The target is UPF0248 protein SE86_03485 from Acidilobus, or possibly one domain of it. The site spans a helix, the loop that follows it and a nearby strand, and the binder is a nanobody.

Target sequence: MGRRRSVIRQEVNRVLLSGRPQDYVIVYVDRDPEAGQRLAELSASRVKAVSEWAMTLDDDNIIPLHRVVEIRGLGGAVVWRRGTKA

Starting nanobody: QVQLVESGGGSVQAGGSLRLSCAASGVTSGILRMGWFRQAPGKQREFVAAILTANGKTYYADSVKGRFTITRDNAKNTMYLQMDSLKPEDTAVYYCNALVPLADGTLYFYWGQGTQVTVSS

Predicted structure:
Amino acid sequence: MGRRRSVIRQEVNRVLLSGRPQDYVIVYVDRDPEAGQRLAELSASRVKAVSEWAMTLDDDNIIPLHRVVEIRGLGGAVVWRRGTKA
Amino acid sequence: QVQLVESGGGSVQAGGSLRLSCAASGVTSGILRMGWFRQAPGKQREFVAAILTANGKTYYADSVKGRFTITRDNAKNTMYLQMDSLKPEDTAVYYCNALVPLADGTLYFYWGQGTQVTVSS
């Protein structure tokens, strides 16, 4: 069941429809071939497309939606955070 | 094929006004959001204004609030940016964009080619 992917996509789409994507930060797990996994941040204003499974950024980098762990406002308010395992 | 065409750019003196237009063509699924960004030489592209098509809600960058007004002609897929009380720091290439749902459900931003706005002191 792709329920978690659907929720993440919905939240990213909601942020893009907010009218001011630059007010939102998307936090995701980034893989560095040399450094391993780390959390990275991007402004939602950099997102140019959202498919069923991924975001495409303005530099054509593709970030799978399942790597997104948090979306928050610039003031720090969490809009969405990946739920903990039950 | 979706195309966005900006018009209305030009040169004005500080304190003057310009009205930009952005016409969308080739849209079969509708437009969810239209907006304006600008980029000055040597600077990053920055958000200016946006309008949601479903409810007409508008958003502005703090630097332009009270001076710029975004509107949309619901019948024509055309958006306007009225720019009043222009300042030299408003000098930039202004780009419109539109968020469009594609047939596979992807939401995609299309961009226009840009129109130059130059404000001299």

Residues are numbered sequentially along each chain, not by an antibody scheme. At the start, the binder's Leu32, Leu52 and Leu99 gather around Leu17 on the target helix, while its Arg33, Phe47 and Tyr59 meet the target loop around Gly19. CDR3 pairs its backbone with the target strand at Lys48 and Val50.

Every structure and change in binding described here is a computational prediction, not an experimental observation. Each step makes one mutation in the current lead, the best design so far, and only an improvement is carried forward.

## Step 1: Position 106

What does leucine in place of Thr106 do in the binder's CDR3?

The modelled interface deteriorates sharply. Threonine rests against the target's Val50 and Ser51, at the end of the strand, whereas the leucine variant has no reliably predicted placement. A larger, wholly nonpolar side chain may fit poorly beside the serine. Threonine stays.

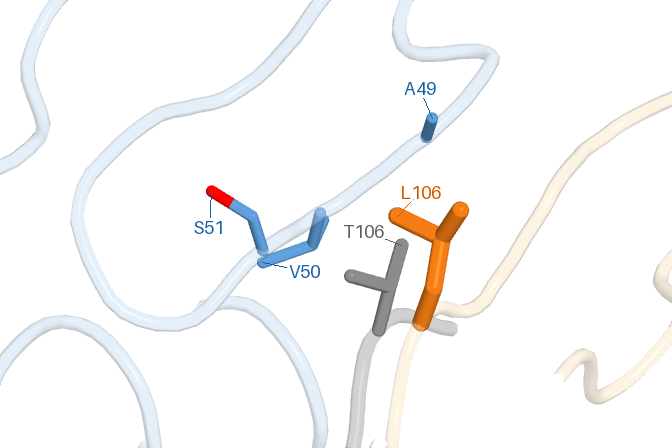
Leucine (orange) in place of the binder's Thr106 (gray), with target residues Ala49, Val50 and Ser51 in blue. Throughout, dashed lines are the polar contacts of just the one model drawn; the text goes by what most predictions agree on, which may be fewer bonds.

## Step 2: Position 59

How does the binder fare with isoleucine in place of Tyr59, in CDR2?

The modelled interface improves, and this design becomes the current lead. Tyrosine hydrogen-bonds to the backbone of the target's Ser18 and lies along Ser18, Gly19 and Arg20. Isoleucine touches only Arg20, so the contacts alone do not explain the gain. Perhaps a compact nonpolar side chain sits more easily against this loop.

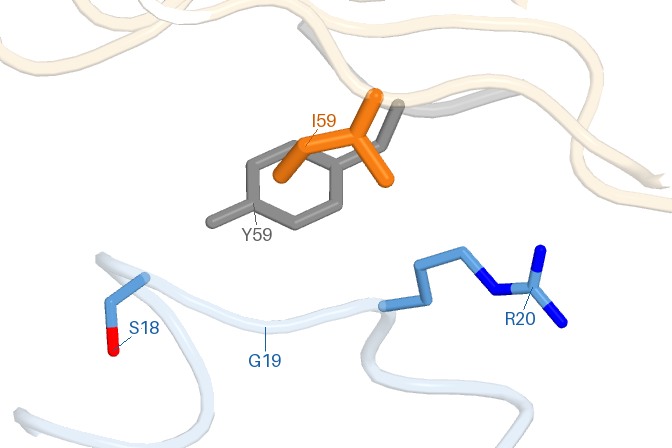
Isoleucine in place of the binder's Tyr59, with the target's Ser18, Gly19 and Arg20.

## Step 3: Position 108

What follows from valine in place of Tyr108, in CDR3?

The modelled interface is essentially unchanged, so the current lead keeps tyrosine. That residue lies against the target's Lys48 and Ala49, which valine only grazes. Since losing most of this contact costs so little, the ring probably contributes little here.

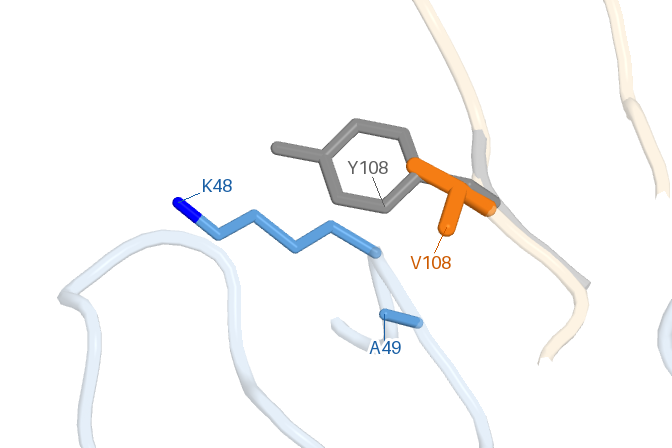
Valine in place of the binder's Tyr108, with the target's Lys48 and Ala49.

## Step 4: Position 109

One residue along CDR3, what is the effect of leucine in place of Phe109?

This mutation makes the modelled interface deteriorate and is dropped. Phenylalanine touches both Leu16 on the target helix and Lys48 on the target strand. Leucine preserves the packing and the backbone hydrogen bond with Lys48 but misses Leu16, suggesting that it takes the reach of a ring to bridge helix and strand.

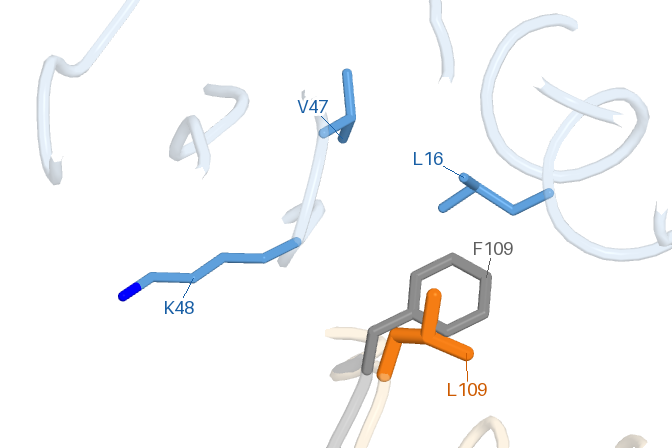
Leucine in place of the binder's Phe109, with the target's Leu16, Val47 and Lys48.

## Step 5: Position 106

How does CDR3 respond to isoleucine in place of Thr106?

The modelled interface deteriorates severely, and threonine remains. Where threonine meets the target's Val50 and Ser51, isoleucine yields no dependable arrangement of the complex. Both side chains branch at the beta carbon, so branching alone seems insufficient. Threonine's hydroxyl or smaller size may be what matters.

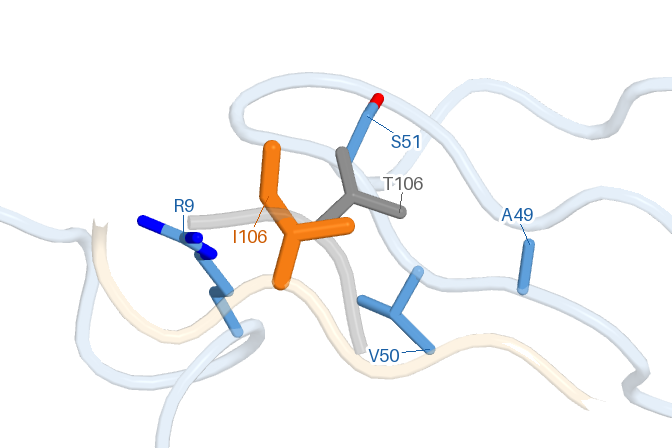
Isoleucine in place of the binder's Thr106, with the target's Arg9, Ala49, Val50 and Ser51.

## Step 6: Position 107

What happens with glutamine in place of Leu107, also in CDR3?

There is a large deterioration in the modelled interface, so leucine is retained. It leans on Asn13 of the target helix while its backbone hydrogen-bonds to that of the target's Val50. With glutamine, the binder's position becomes uncertain. Glutamine could make the same backbone bond, which points to the nonpolar side chain as a likely support for the pairing.

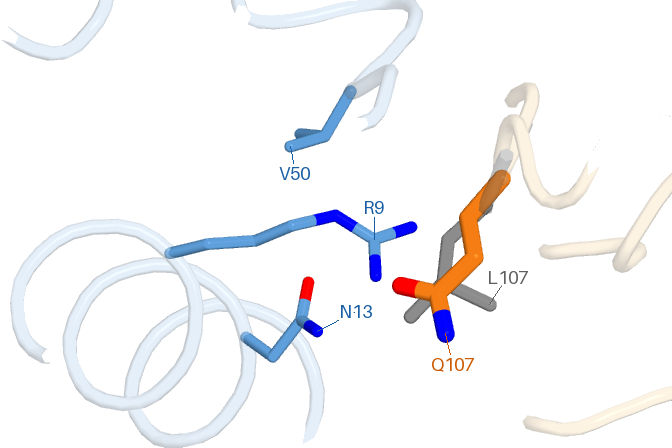
Glutamine in place of the binder's Leu107, with the target's Arg9, Asn13 and Val50.

## Step 7: Position 59

In CDR2, what comes of glutamate in place of Ile59?

The modelled interface deteriorates, and isoleucine stays. Isoleucine contacts the target's Arg20, and glutamate touches Gly19 as well, but it forms no salt bridge with the arginine. Partly burying a carboxylate without pairing it may cost more than the added contact returns. An opposite charge nearby does not guarantee a useful interaction.

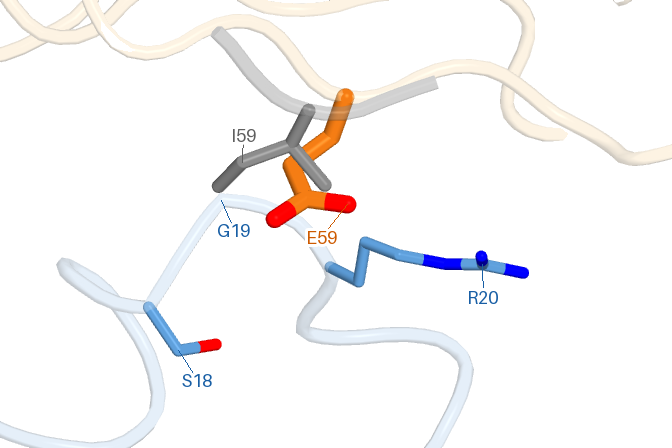
Glutamate in place of the binder's Ile59, with the target's Ser18, Gly19 and Arg20.

## Step 8: Position 105

What does aspartate in place of Gly105 do in CDR3?

With aspartate the modelled interface deteriorates, so glycine is kept. Either residue hydrogen-bonds through its backbone to the target's Arg9, and the new carboxylate adds no salt bridge. The unchanged contacts leave the loss unexplained, though this part of CDR3 may need glycine's backbone freedom.

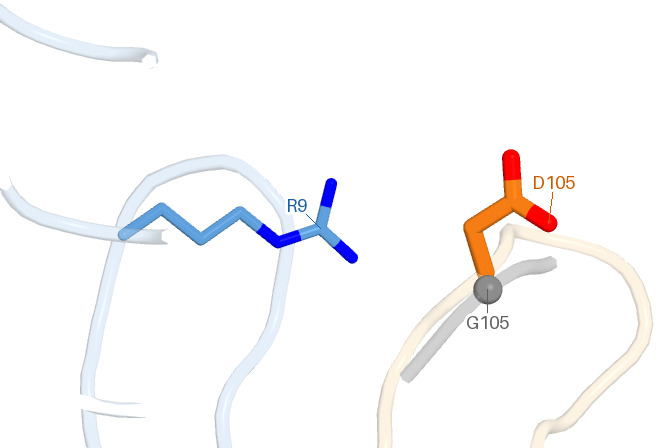
Aspartate in place of the binder's Gly105, with the target's Arg9.

## Step 9: Position 33

How does asparagine in place of Arg33, in CDR1, affect the design?

It improves the modelled interface and joins Ile59 in the current lead. Arginine hydrogen-bonds to the target backbone at Leu16 and Gly19 and touches Leu17. Asparagine instead bonds to the backbone at Leu16 and Leu17. Nearby, the binder's Ile59 gains contact with the target's Gly19, while the binder's Phe47 loses the target's Arg20.

Backbone carbonyls at the end of a helix often lack partners. A short, neutral amide may serve them well without bringing positive charge close to the target's Arg20.

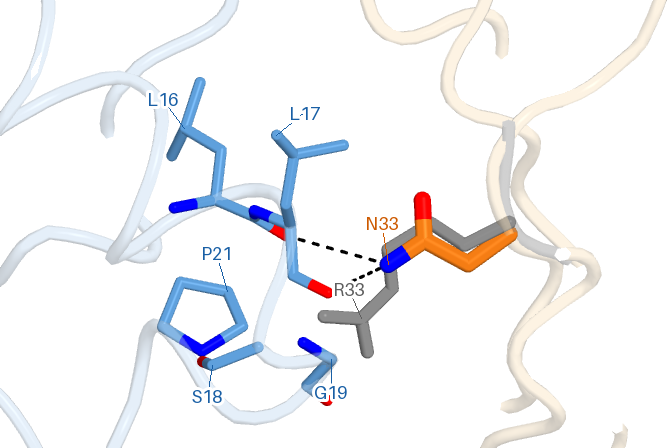
Asparagine in place of the binder's Arg33, with the target's Leu16, Leu17, Ser18, Gly19 and Pro21.

## Step 10: Position 109

What is the result of tyrosine in place of Phe109, in CDR3?

The modelled interface improves, and the mutation is carried forward. Going into this step, phenylalanine packs against only the target's Leu16 and shares a backbone hydrogen bond with Lys48. Tyrosine keeps these interactions and also lies against Lys48, while the binder's Leu107 gains contact with the target's Leu17. No hydrogen bond to the target appears for the hydroxyl, so the benefit may come from a better-seated CDR3.

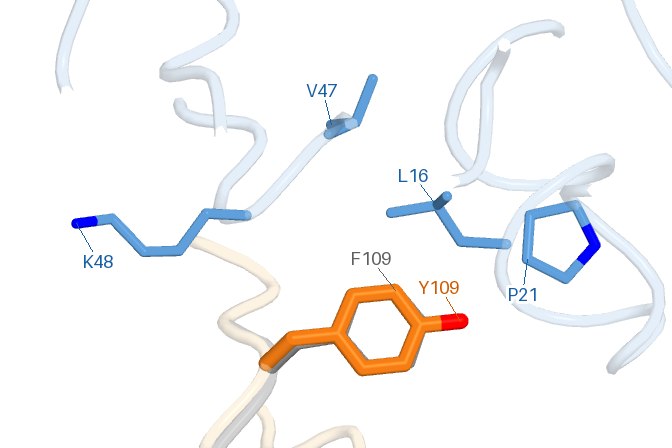
Tyrosine in place of the binder's Phe109, with the target's Leu16, Pro21, Val47 and Lys48.

## Step 11: Position 106

Now that the binder carries Asn33 and Tyr109, what does isoleucine in place of Thr106 do?

The modelled interface deteriorates, though less steeply than in step 5, and threonine stays. Threonine touches the target's Val50 and Ser51, but isoleucine retains only Ser51. The surrounding interface may now cushion the mutation, yet the position still appears to prefer a small, polar side chain.

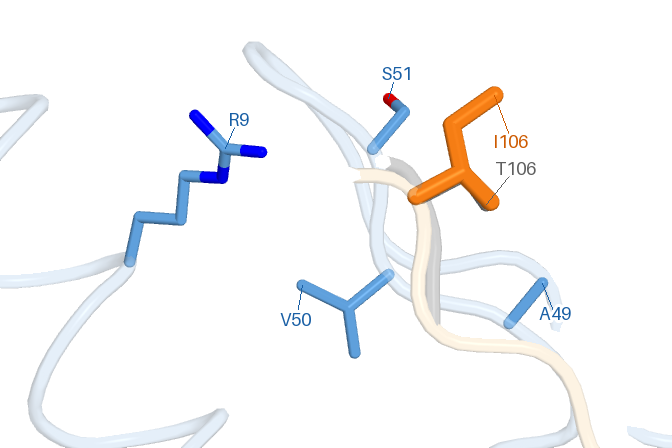
Isoleucine in place of the binder's Thr106, with the target's Arg9, Ala49, Val50 and Ser51.

## Step 12: Position 32

In CDR1, what follows from glutamine in place of Leu32?

The modelled interface deteriorates greatly, and the mutation is discarded. Leucine sits against the target's Leu17, whereas no trustworthy complex emerges with glutamine. A polar amide is probably a poor substitute in this hydrophobic contact between leucines.

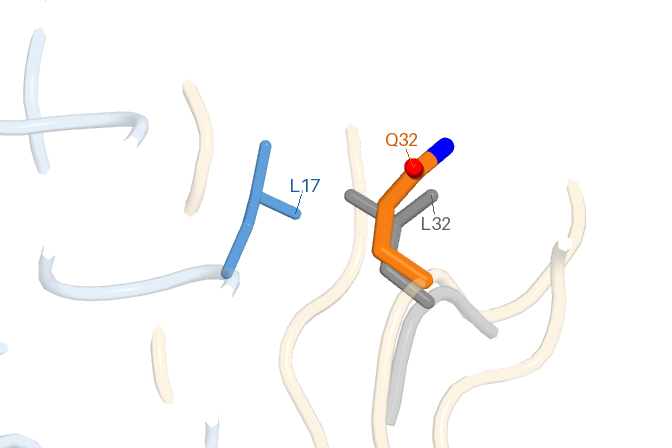
Glutamine in place of the binder's Leu32, with the target's Leu17.

## Step 13: Position 109

How does the design fare with leucine in place of Tyr109, in CDR3?

Its modelled interface deteriorates, so tyrosine remains. Leucine holds the backbone bond and packing with the target's Lys48 but gives up Leu16, as in step 4. The binder's Arg45 also loses its salt bridge to the target's Asp58, and the binder's Leu107 and Tyr108 part from the target's Leu17 and Lys48, respectively. A new contact between the binder's Ala50 and the target's Gly19 does not compensate. The ring may help set the position of the whole nanobody.

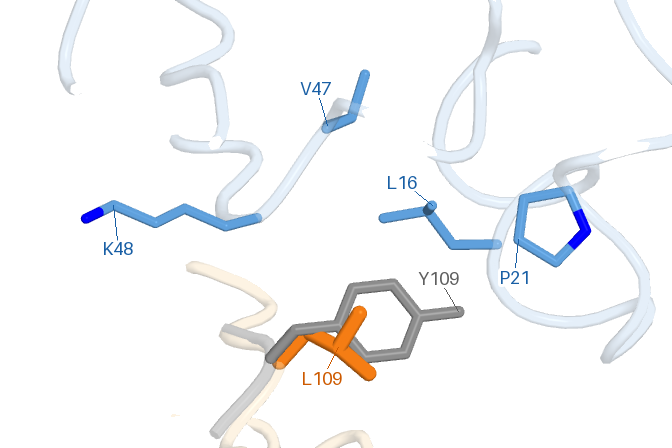
Leucine in place of the binder's Tyr109, with the target's Leu16, Pro21, Val47 and Lys48.

## Step 14: Position 99

What happens with glutamate in place of Leu99, early in CDR3?

The modelled interface deteriorates drastically, and the current lead stands. Leucine nestles against the target's Leu16 and Leu17, while the glutamate variant cannot be placed with confidence. These hydrocarbon side chains presumably offer a charged group nothing in exchange for the water it would shed.

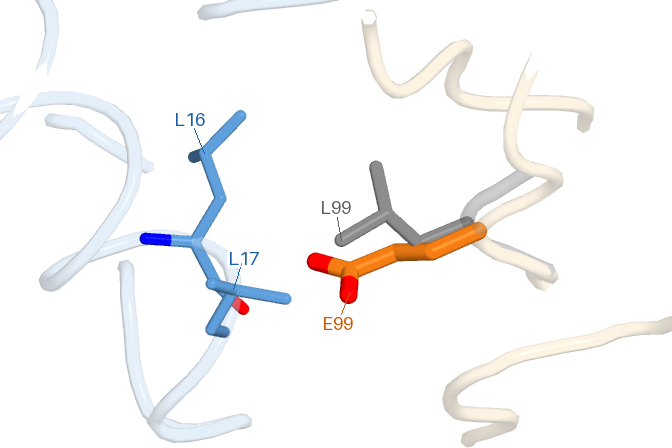
Glutamate in place of the binder's Leu99, overlaid on the current lead's pose, with the target's Leu16 and Leu17.

## Step 15: Position 99

What about alanine in place of Leu99 in the binder?

A steep deterioration of the modelled interface follows, and leucine stays. The prediction settles on no convincing complex. Alanine is nonpolar but probably too short to cover the target's Leu16 and Leu17 as leucine does, so avoiding charge is not enough.

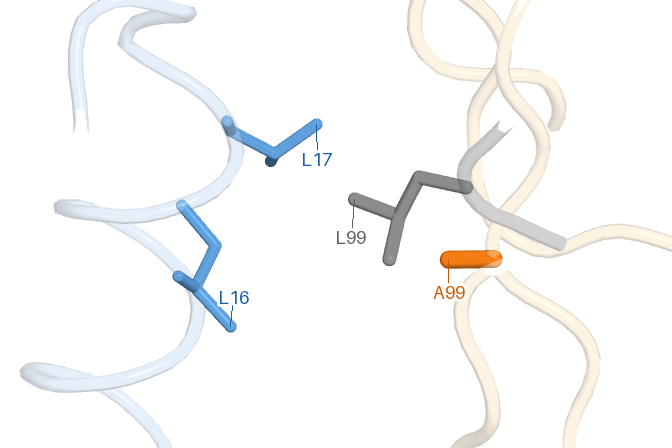
Alanine in place of the binder's Leu99, with the target's Leu16 and Leu17.

## Step 16: Position 99

How does the binder respond to tyrosine in place of Leu99?

The modelled interface deteriorates sharply, and the mutation is set aside. Like leucine, tyrosine touches the target's Leu16 and Leu17, and it adds a hydrogen bond to the Leu16 backbone. However, the binder's Asn33 loses its own bond to that backbone, bonding to and touching Leu17 instead. The binder's Tyr109 loses the target's Leu16, and the salt bridge from binder Arg45 to target Asp58 breaks, although binder Phe47 regains target Arg20. The bulky ring seems to make its contacts at its neighbours' expense.

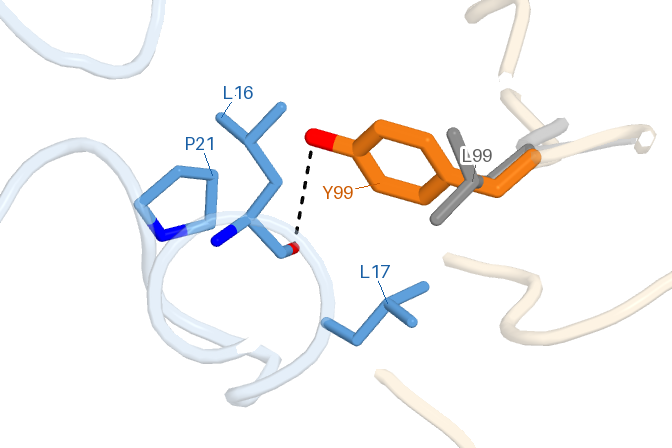
Tyrosine in place of the binder's Leu99, with the target's Leu16, Leu17 and Pro21.

## Step 17: Position 99

What does isoleucine in place of Leu99 do to the binder?

The modelled interface deteriorates by a wide margin, so leucine is kept. Its contact with the target's Leu16 and Leu17 gives way to a complex too uncertain to interpret. Isoleucine matches leucine in size and is similarly hydrophobic but branches closer to the backbone, which suggests that this position selects for shape too.

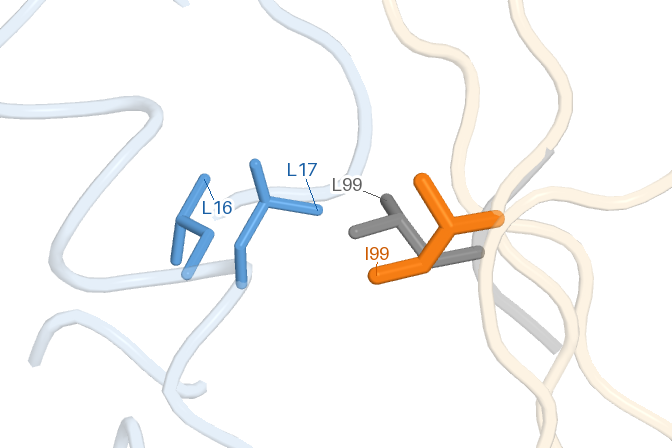
Isoleucine in place of the binder's Leu99, with the target's Leu16 and Leu17.

## What the target wants

The best design is the one from step 10, with asparagine in place of Arg33, isoleucine in place of Tyr59 and tyrosine in place of Phe109. Its modelled interface improves greatly on the start and is predicted with confidence.

Final nanobody: QVQLVESGGGSVQAGGSLRLSCAASGVTSGILNMGWFRQAPGKQREFVAAILTANGKTIYADSVKGRFTITRDNAKNTMYLQMDSLKPEDTAVYYCNALVPLADGTLYYYWGQGTQVTVSS

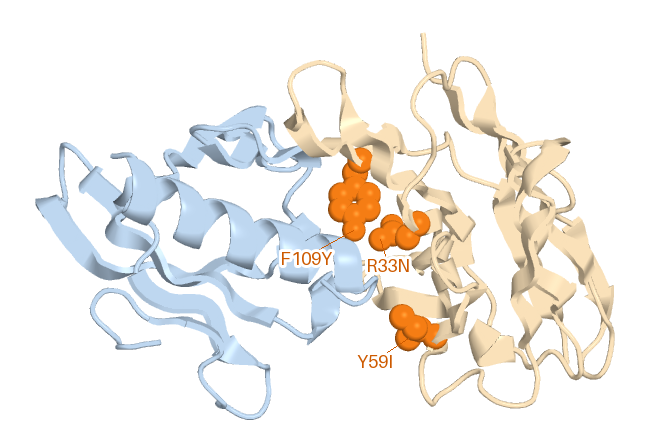
The whole final complex, with the target in pale blue, the binder in pale orange and the side chains that differ from the start as orange spheres.

The predictions favor a binder that covers the target's Leu16 and Leu17 with well-fitted hydrophobic side chains while pairing its CDR3 backbone with the target's Lys48 and Val50. In the binder, that means leucine at positions 32, 99 and 107, and an aromatic ring at 109, preferably tyrosine, to span helix and strand.

Around this core, they favor a short, neutral hydrogen-bond donor at binder position 33 and a compact nonpolar residue at 59, along with glycine at 105 and threonine at 106. Position 108 accepts valine about as well as tyrosine.

The predictions argue against glutamine at binder positions 32 and 107, leucine at 109, and larger nonpolar residues at 106. Acidic residues at 59 and 105 are also disfavored, despite the target arginines nearby. Position 99 looks especially strict: charged, smaller, larger and differently branched replacements all make the modelled interface deteriorate severely.